User: The target is a WXG100 family type VII secretion target from Actinomycetes.

Target sequence: MPGFLGMDTDAIRNLAAQLDSKAGEIDQIANVLTATLNGARWEGPDATRFRGDWSGTHHPQLTAVAQALREAATAAKNNAMQQENASNV

Starting minibinder: MAPKKKKEDLRRAFELLEELFRVMEEVNERIHAIPVSSYARDAFRRMRFALYDLFYDLNEFIERDDDDDDDDAEVEEFMEMFFMWMALPAD

Structure prediction before any mutation:
Amino acid sequence: MPGFLGMDTDAIRNLAAQLDSKAGEIDQIANVLTATLNGARWEGPDATRFRGDWSGTHHPQLTAVAQALREAATAAKNNAMQQENASNV
Amino acid sequence: MAPKKKKEDLRRAFELLEELFRVMEEVNERIHAIPVSSYARDAFRRMRFALYDLFYDLNEFIERDDDDDDDDAEVEEFMEMFFMWMALPAD
Repeated sequence: MPGFLGMDTDAIRNLAAQLDSKAGEIDQIANVLTATLNGARWEGPDATRFRGDWSGTHHPQLTAVAQALREAATAAKNNAMQQENASNV
Repeated sequence: MAPKKKKEDLRRAFELLEELFRVMEEVNERIHAIPVSSYARDAFRRMRFALYDLFYDLNEFIERDDDDDDDDAEVEEFMEMFFMWMALPAD
């Protein structure tokens, strides 16, 4: 939690919202790219290999990035809540 | 005629990869501002390498079908930016 020390809770929540937004953008672009590659007028062993690598490796890697961003956003939101709760006066 | 349609379709895929790369760059700025899990850093690093491979492969497939060097300048400029981005400390 050292990275959250000294940040105000509004800044932390804004960061979390940005991370969630970027995760959504990644998912959307990956889906459109999947459709674009599958619909491309491109045939042959190179096309088959590239599409296979995309669906089997690279798209799952993007999903992992988006998931990691959402987990970071959740951690940031929890930190903001803990800071507010610890400030009981 | 058909090769031109292939090039247009692959160019669209390349443009989507460019947009994805830009979003990843924006993430990189934000993720450096906070401690993130090793899981998150590893996922981000692996995707950076995957984007490199995707750009190279897609550019090769576009070049293979076209003897002209039109549009190559735009691809070359983007690949140079990508190489500079890969050289930045993200890990």

Model: All structures and changes in binding described here are predictions, and none has been measured.

User: What does Y39E do in the binder's second helix?

Model: It is predicted to strengthen binding and becomes the reference, the best design so far. The binder's Tyr39 only grazes the target's Ala64, Ala68 and Glu71, and Glu39 makes no lasting contact. Elsewhere, the binder's Asp9 now rests against the target's Arg41. The aromatic ring seems dispensable, but the contacts do not clearly explain the gain.

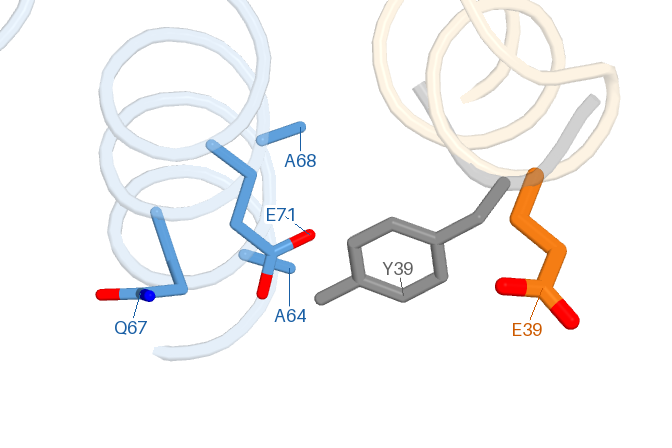
Y39E near the target's Ala64, Gln67, Ala68 and Glu71, with the old side chain in gray, the new one in orange and target residues in blue. Throughout, dashed lines are the polar contacts of just the one model drawn; the text follows the consensus of the predictions, so the two can differ.

User: How do A50L and L58A fare together in that helix?

Model: The pair is far inferior by the score and is dropped. In the reference, the binder's Ala50 lies at the edge of the target's His58 and Gln61, while its Leu58 leans on the target's Phe50. The variant has no reliable pose. Crowding at position 50 or lost hydrophobic contact at 58 could be responsible.

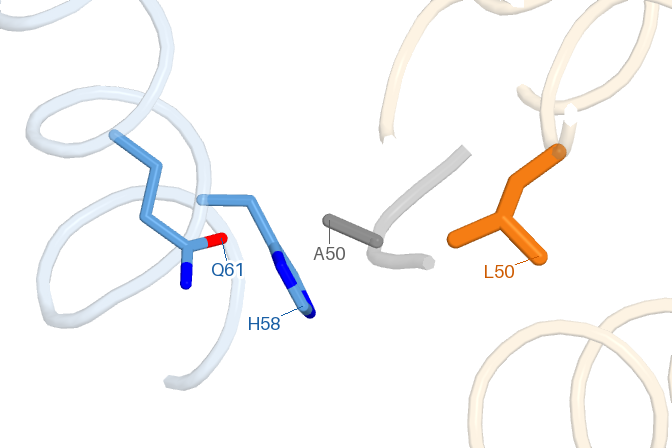
A50L laid onto the reference pose, beside the target's His58 and Gln61.

User: What about D9M in the first helix with M47F in the second?

Model: They underperform badly in silico, so neither stays. The binder's Asp9 forms a salt bridge with the target's Arg41 and a hydrogen bond to its backbone. Met9 gives up both for nonpolar contact with the target's Leu37, Ala40 and Trp42. At binder position 47, methionine touches the target's Gln61, Leu62 and Val65, whereas phenylalanine meets Ile26 and Val65. Losing the polar anchor is a plausible cost, though the rigid ring may also fit poorly.

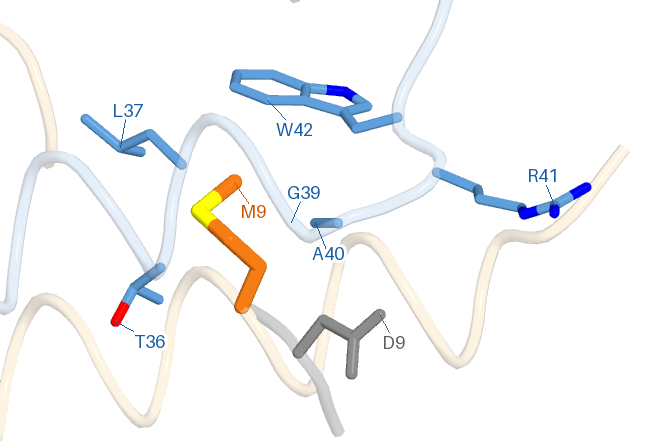
D9M beside the target's Leu37, Ala40, Arg41 and Trp42.

User: Suppose the step is A13W in the first helix and P35Y in the connecting loop.

Model: That is predicted to weaken binding greatly and is discarded. The binder's Ala13 hardly reaches the target, while Trp13 presses against the target's Leu33, Phe50 and Trp54 and hydrogen-bonds to the Leu33 backbone. However, the binder shifts and its Asp9 loses the salt bridge to the target's Arg41. Its Tyr35 also lacks the contact Pro35 makes with the target's Phe4. The bulky tryptophan may push the binder out of place, but the two effects cannot be separated.

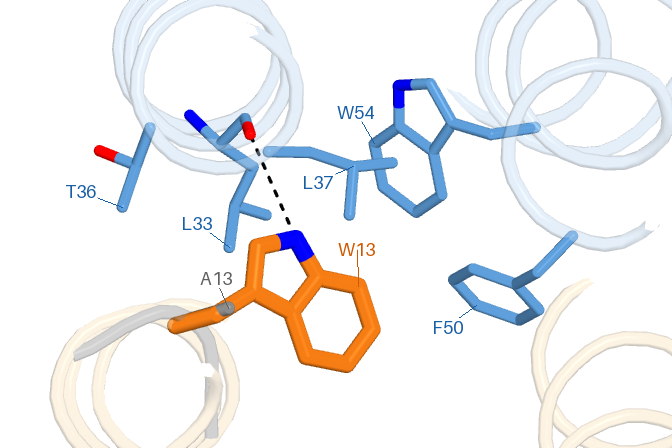
A13W among the target's Leu33, Thr36, Leu37, Phe50 and Trp54.

User: And M47L alone?

Model: It is inferior by the score, so the binder keeps Met47. Leucine touches the same target residues, Gln61, Leu62 and Val65, so the contacts leave the loss unexplained. Perhaps a flexible, unbranched side chain fits this patch more closely than a branched one.

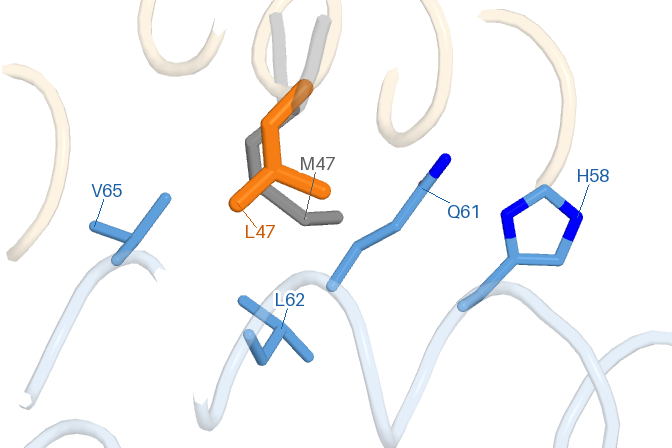
M47L beside the target's His58, Gln61, Leu62 and Val65.

User: What happens with L20Q in the first helix and R64I in the second?

Model: The variant underperforms the reference by a wide margin in silico and is set aside. The binder's Leu20 normally nestles against the target's Ile26 and Leu62, and its Arg64 forms a salt bridge with the target's Asp46. With both replaced, the binder cannot be placed with confidence. A polar amide in a greasy site and a lost charge pair are both plausible causes.

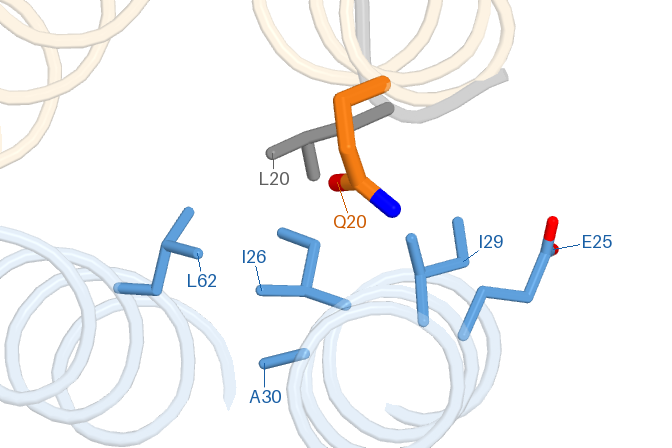
L20Q overlaid on the reference pose, near the target's Ile26, Ile29 and Leu62.

User: How about D65E in the second helix?

Model: Predicted binding is essentially unchanged, and the reference stands. Neither acid makes steady contact with the target from binder position 65, which probably explains why the extra length matters so little.

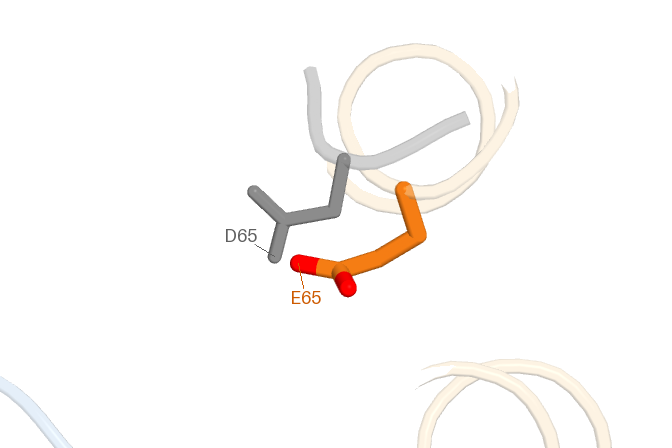
D65E, with no target residue close enough to be drawn.

User: What comes of E26T in the first helix plus L54N in the second?

Model: A large weakening of binding is predicted, and both are left behind. The binder's Thr26 still touches the target's Lys22 but cannot form the salt bridge that Glu26 does. The binder's Leu54 sits against the target's Phe50, Trp54 and His58, and the polar Asn54 loses Trp54. Either the missing charge or the poorer match to these aromatic rings could account for it.

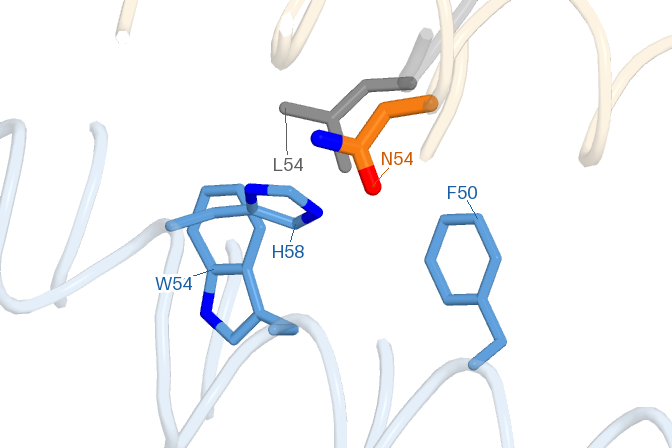
L54N beside the target's Phe50, Trp54 and His58.

User: What does F44I do in the second helix?

Model: It is about level with the reference by the score and is not adopted. The binder's Phe44 merely brushes the target's Val65, and Ile44 brushes Val65 and Leu69. This peripheral position seems to accept either hydrophobic shape.

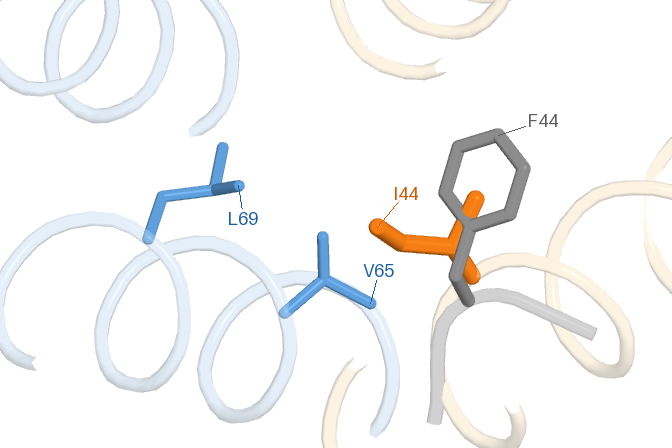
F44I near the target's Val65 and Leu69.

User: And D9E with V36A in the connecting loop?

Model: Together they are much inferior by the score, and the reference holds. The binder's Asp9 engages both the side chain and backbone of the target's Arg41, while its Val36 only skims the target's Ala72. No trustworthy pose emerges for the variant. Glutamate keeps the charge but may be too long for that geometry, although the smaller residue at 36 could also be at fault.

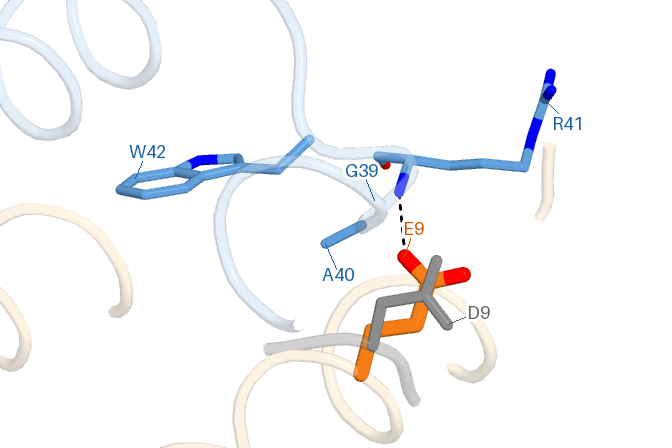
D9E beside the target's Gly39, Ala40, Arg41 and Trp42.

User: How does the design respond to R30E in the first helix and L58F in the second?

Model: It outperforms the reference in silico and replaces it, carrying both mutations forward with Y39E. The binder's Arg30 touches the target's Leu15 and hydrogen-bonds to Gln18, whereas Glu30 simply rests on Gln18. The binder's Phe58 meets the target's Phe50 as Leu58 does, now ring against ring.

The pose also shifts. The binder's Lys5 moves from the like-charged target Arg41 to Trp42, its Lys6 moves the opposite way, and its Lys4 gains a backbone hydrogen bond with the target's Glu43. Aromatic packing may help, as may a negative charge near the target's Lys22, but neither mutation can be credited alone.

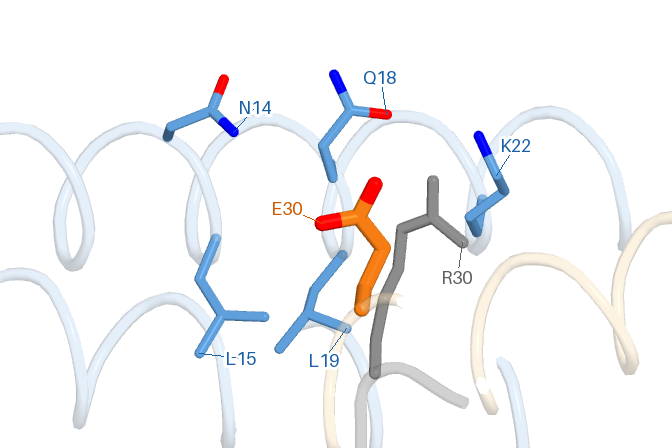
R30E near the target's Leu15, Gln18 and Lys22.

User: What about D53S in the second helix?

Model: It makes no real difference in silico, so the binder retains Asp53. Aspartate and serine both make only glancing contact with the target's His58 and Gln61, suggesting that the charge contributes little here.

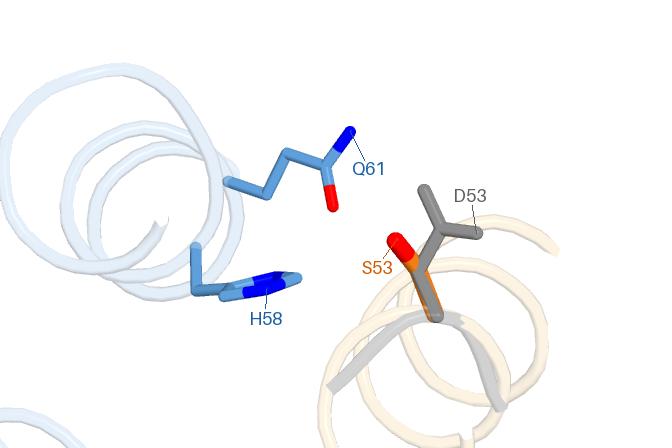
D53S near the target's His58 and Gln61.

User: And V27I in the first helix?

Model: The two designs are comparable by the score, and the binder's Val27 stays. Isoleucine keeps valine's contact with the target's Lys22 and also reaches Leu69, but the binder's Leu20 loses touch with the target's Leu62. The gain and loss may cancel.

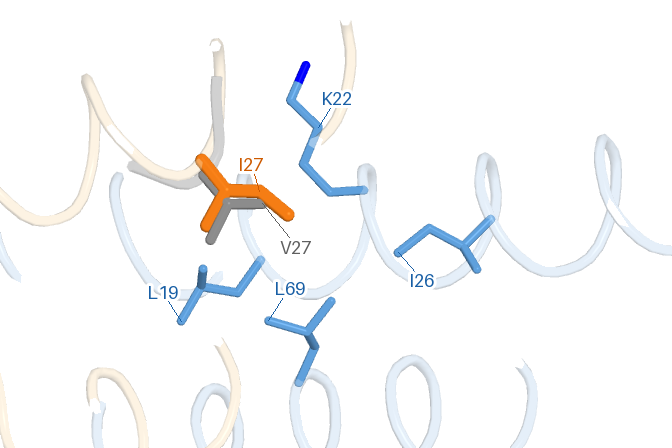
V27I among the target's Leu19, Lys22, Ile26 and Leu69.

User: What happens when E8I in the first helix is combined with M47E?

Model: Binding is predicted to weaken sharply, and the pair is rejected. In the reference, the binder's Glu8 forms a salt bridge with the target's Arg41, and its Met47 lies against the target's Ile26 and Val65. The variant's placement is too uncertain to give new contacts. It removes a charge from a charged partner and puts another on a hydrophobic patch, and either could be costly.

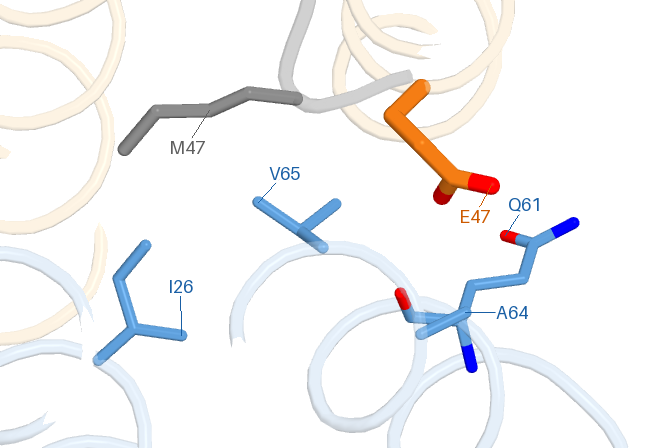
M47E near the target's Ile26, Gln61, Ala64 and Val65.

User: How does N59Q fare in the second helix?

Model: It roughly ties with the reference in silico and is not kept. Neither amide holds a contact with the target. A salt bridge appears between the binder's Glu30 and the target's Lys22, without evident benefit.

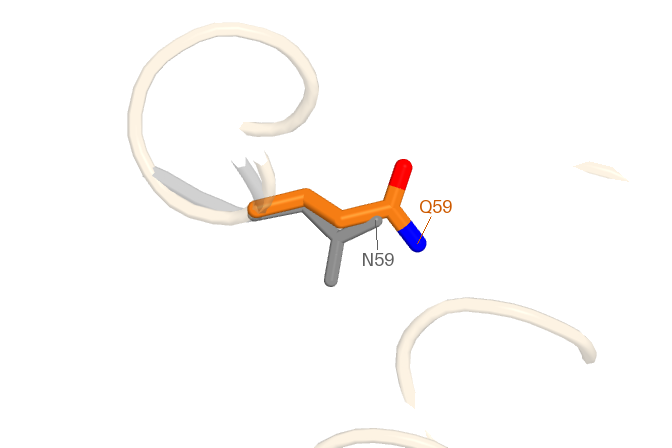
N59Q, with no target residue near enough to show.

User: What about L10T in the first helix?

Model: No appreciable change in binding is predicted, so the binder's Leu10 remains. Leucine lies against the target's Trp42, while threonine hydrogen-bonds to it, perhaps making up for the smaller hydrophobic surface. The binder's Lys4, Lys5 and Lys6 lose or exchange contacts with little net effect.

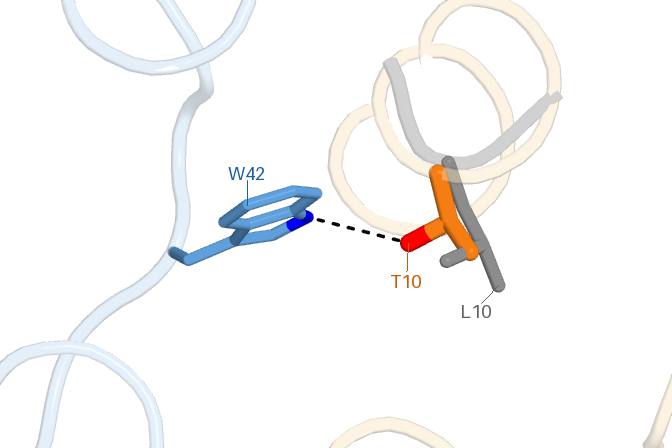
L10T beside the target's Trp42.

User: And L16M in the same helix?

Model: By the score it is neither superior nor inferior, and the reference is unchanged. The binder's Leu16 covers the target's Ile29, Val32, Leu33 and Thr36, and methionine keeps all but Thr36. Preserving the hydrophobic part of that contact appears sufficient.

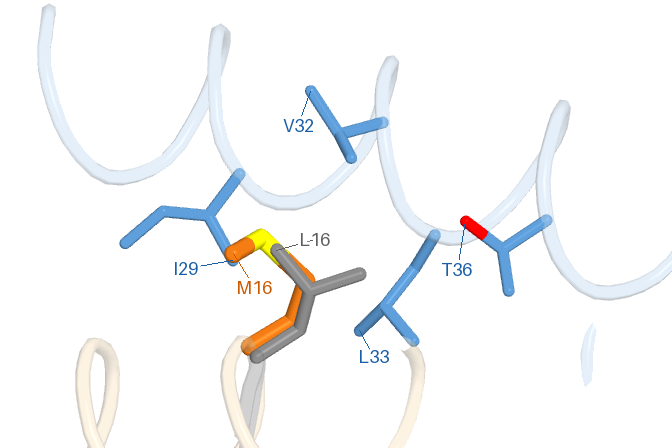
L16M against the target's Ile29, Val32, Leu33 and Thr36.

User: What does K6E do in the loop before the first helix?

Model: It performs about as well as the reference in silico and is not carried forward. Like Lys6, the binder's Glu6 rests on the target's Arg41, and it adds backbone hydrogen bonds involving the target's Arg41 and Trp42. No salt bridge forms, however, which may be why reversing the charge brings no gain.

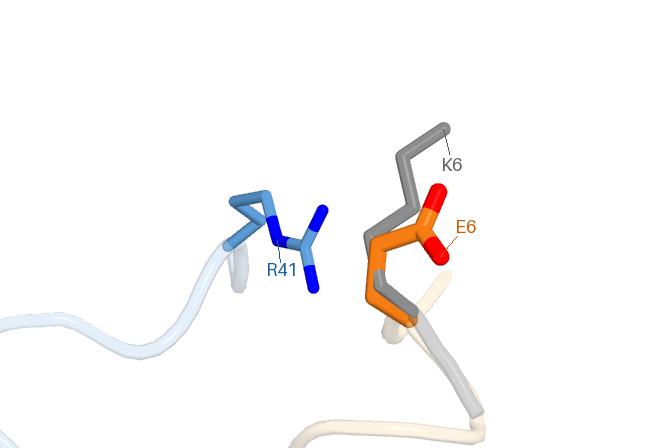
K6E beside the target's Arg41.

User: Which design is best overall, and what does this target want from a binder?

Model: The best carries Y39E, R30E and L58F. It is superior to the start by the score, and its interface is predicted with confidence.

Final sequence: MAPKKKKEDLRRAFELLEELFRVMEEVNEEIHAIPVSSEARDAFRRMRFALYDLFYDFNEFIERDDDDDDDDAEVEEFMEMFFMWMALPAD

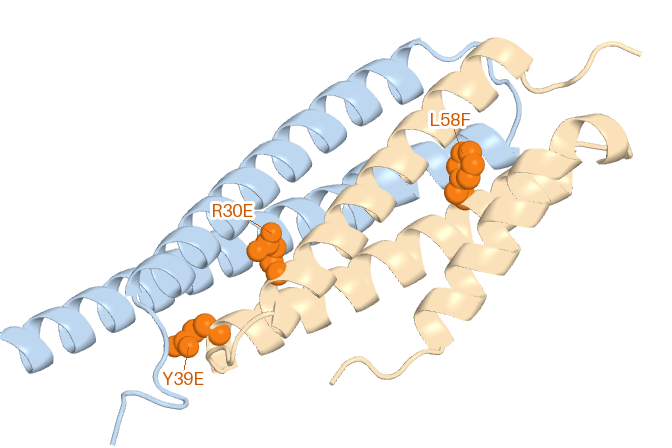
The whole final complex, with the target in pale blue, the binder in pale orange and side chains that differ from the start as orange spheres.

The predictions favor hydrophobic side chains along the target's helices. The binder's Leu16, Leu20 and Val23 cover the stretch around the target's Ile26, Ile29 and Leu33, and its Met47 meets the target's Ile26 and Val65. Methionine is preferred to leucine at 47, while either serves at 16. The binder's Leu54, Phe58 and Phe61 face the target's aromatic Trp42, Phe50 and Trp54.

Around that core, they favor acids opposite the target's basic residues: the binder's Glu8 and Asp9 at Arg41, and its Glu26 at Lys22. Glutamate also suits binder position 39, which in the final pose lies against the target's Ala72 and Ala75, and position 30 when paired with Phe58. The substitutions at binder positions 6, 10, 27, 44, 53, 59 and 65 make little difference.

The predictions argue against polar residues at binder positions 20, 47 and 54, extra bulk at 13 and 50, alanine at 58, and replacing Glu8, Asp9, Glu26 or Arg64. Those warnings all come from paired mutations, so each is tentative. Overall, they favor an intact hydrophobic core with its flanking salt bridges preserved.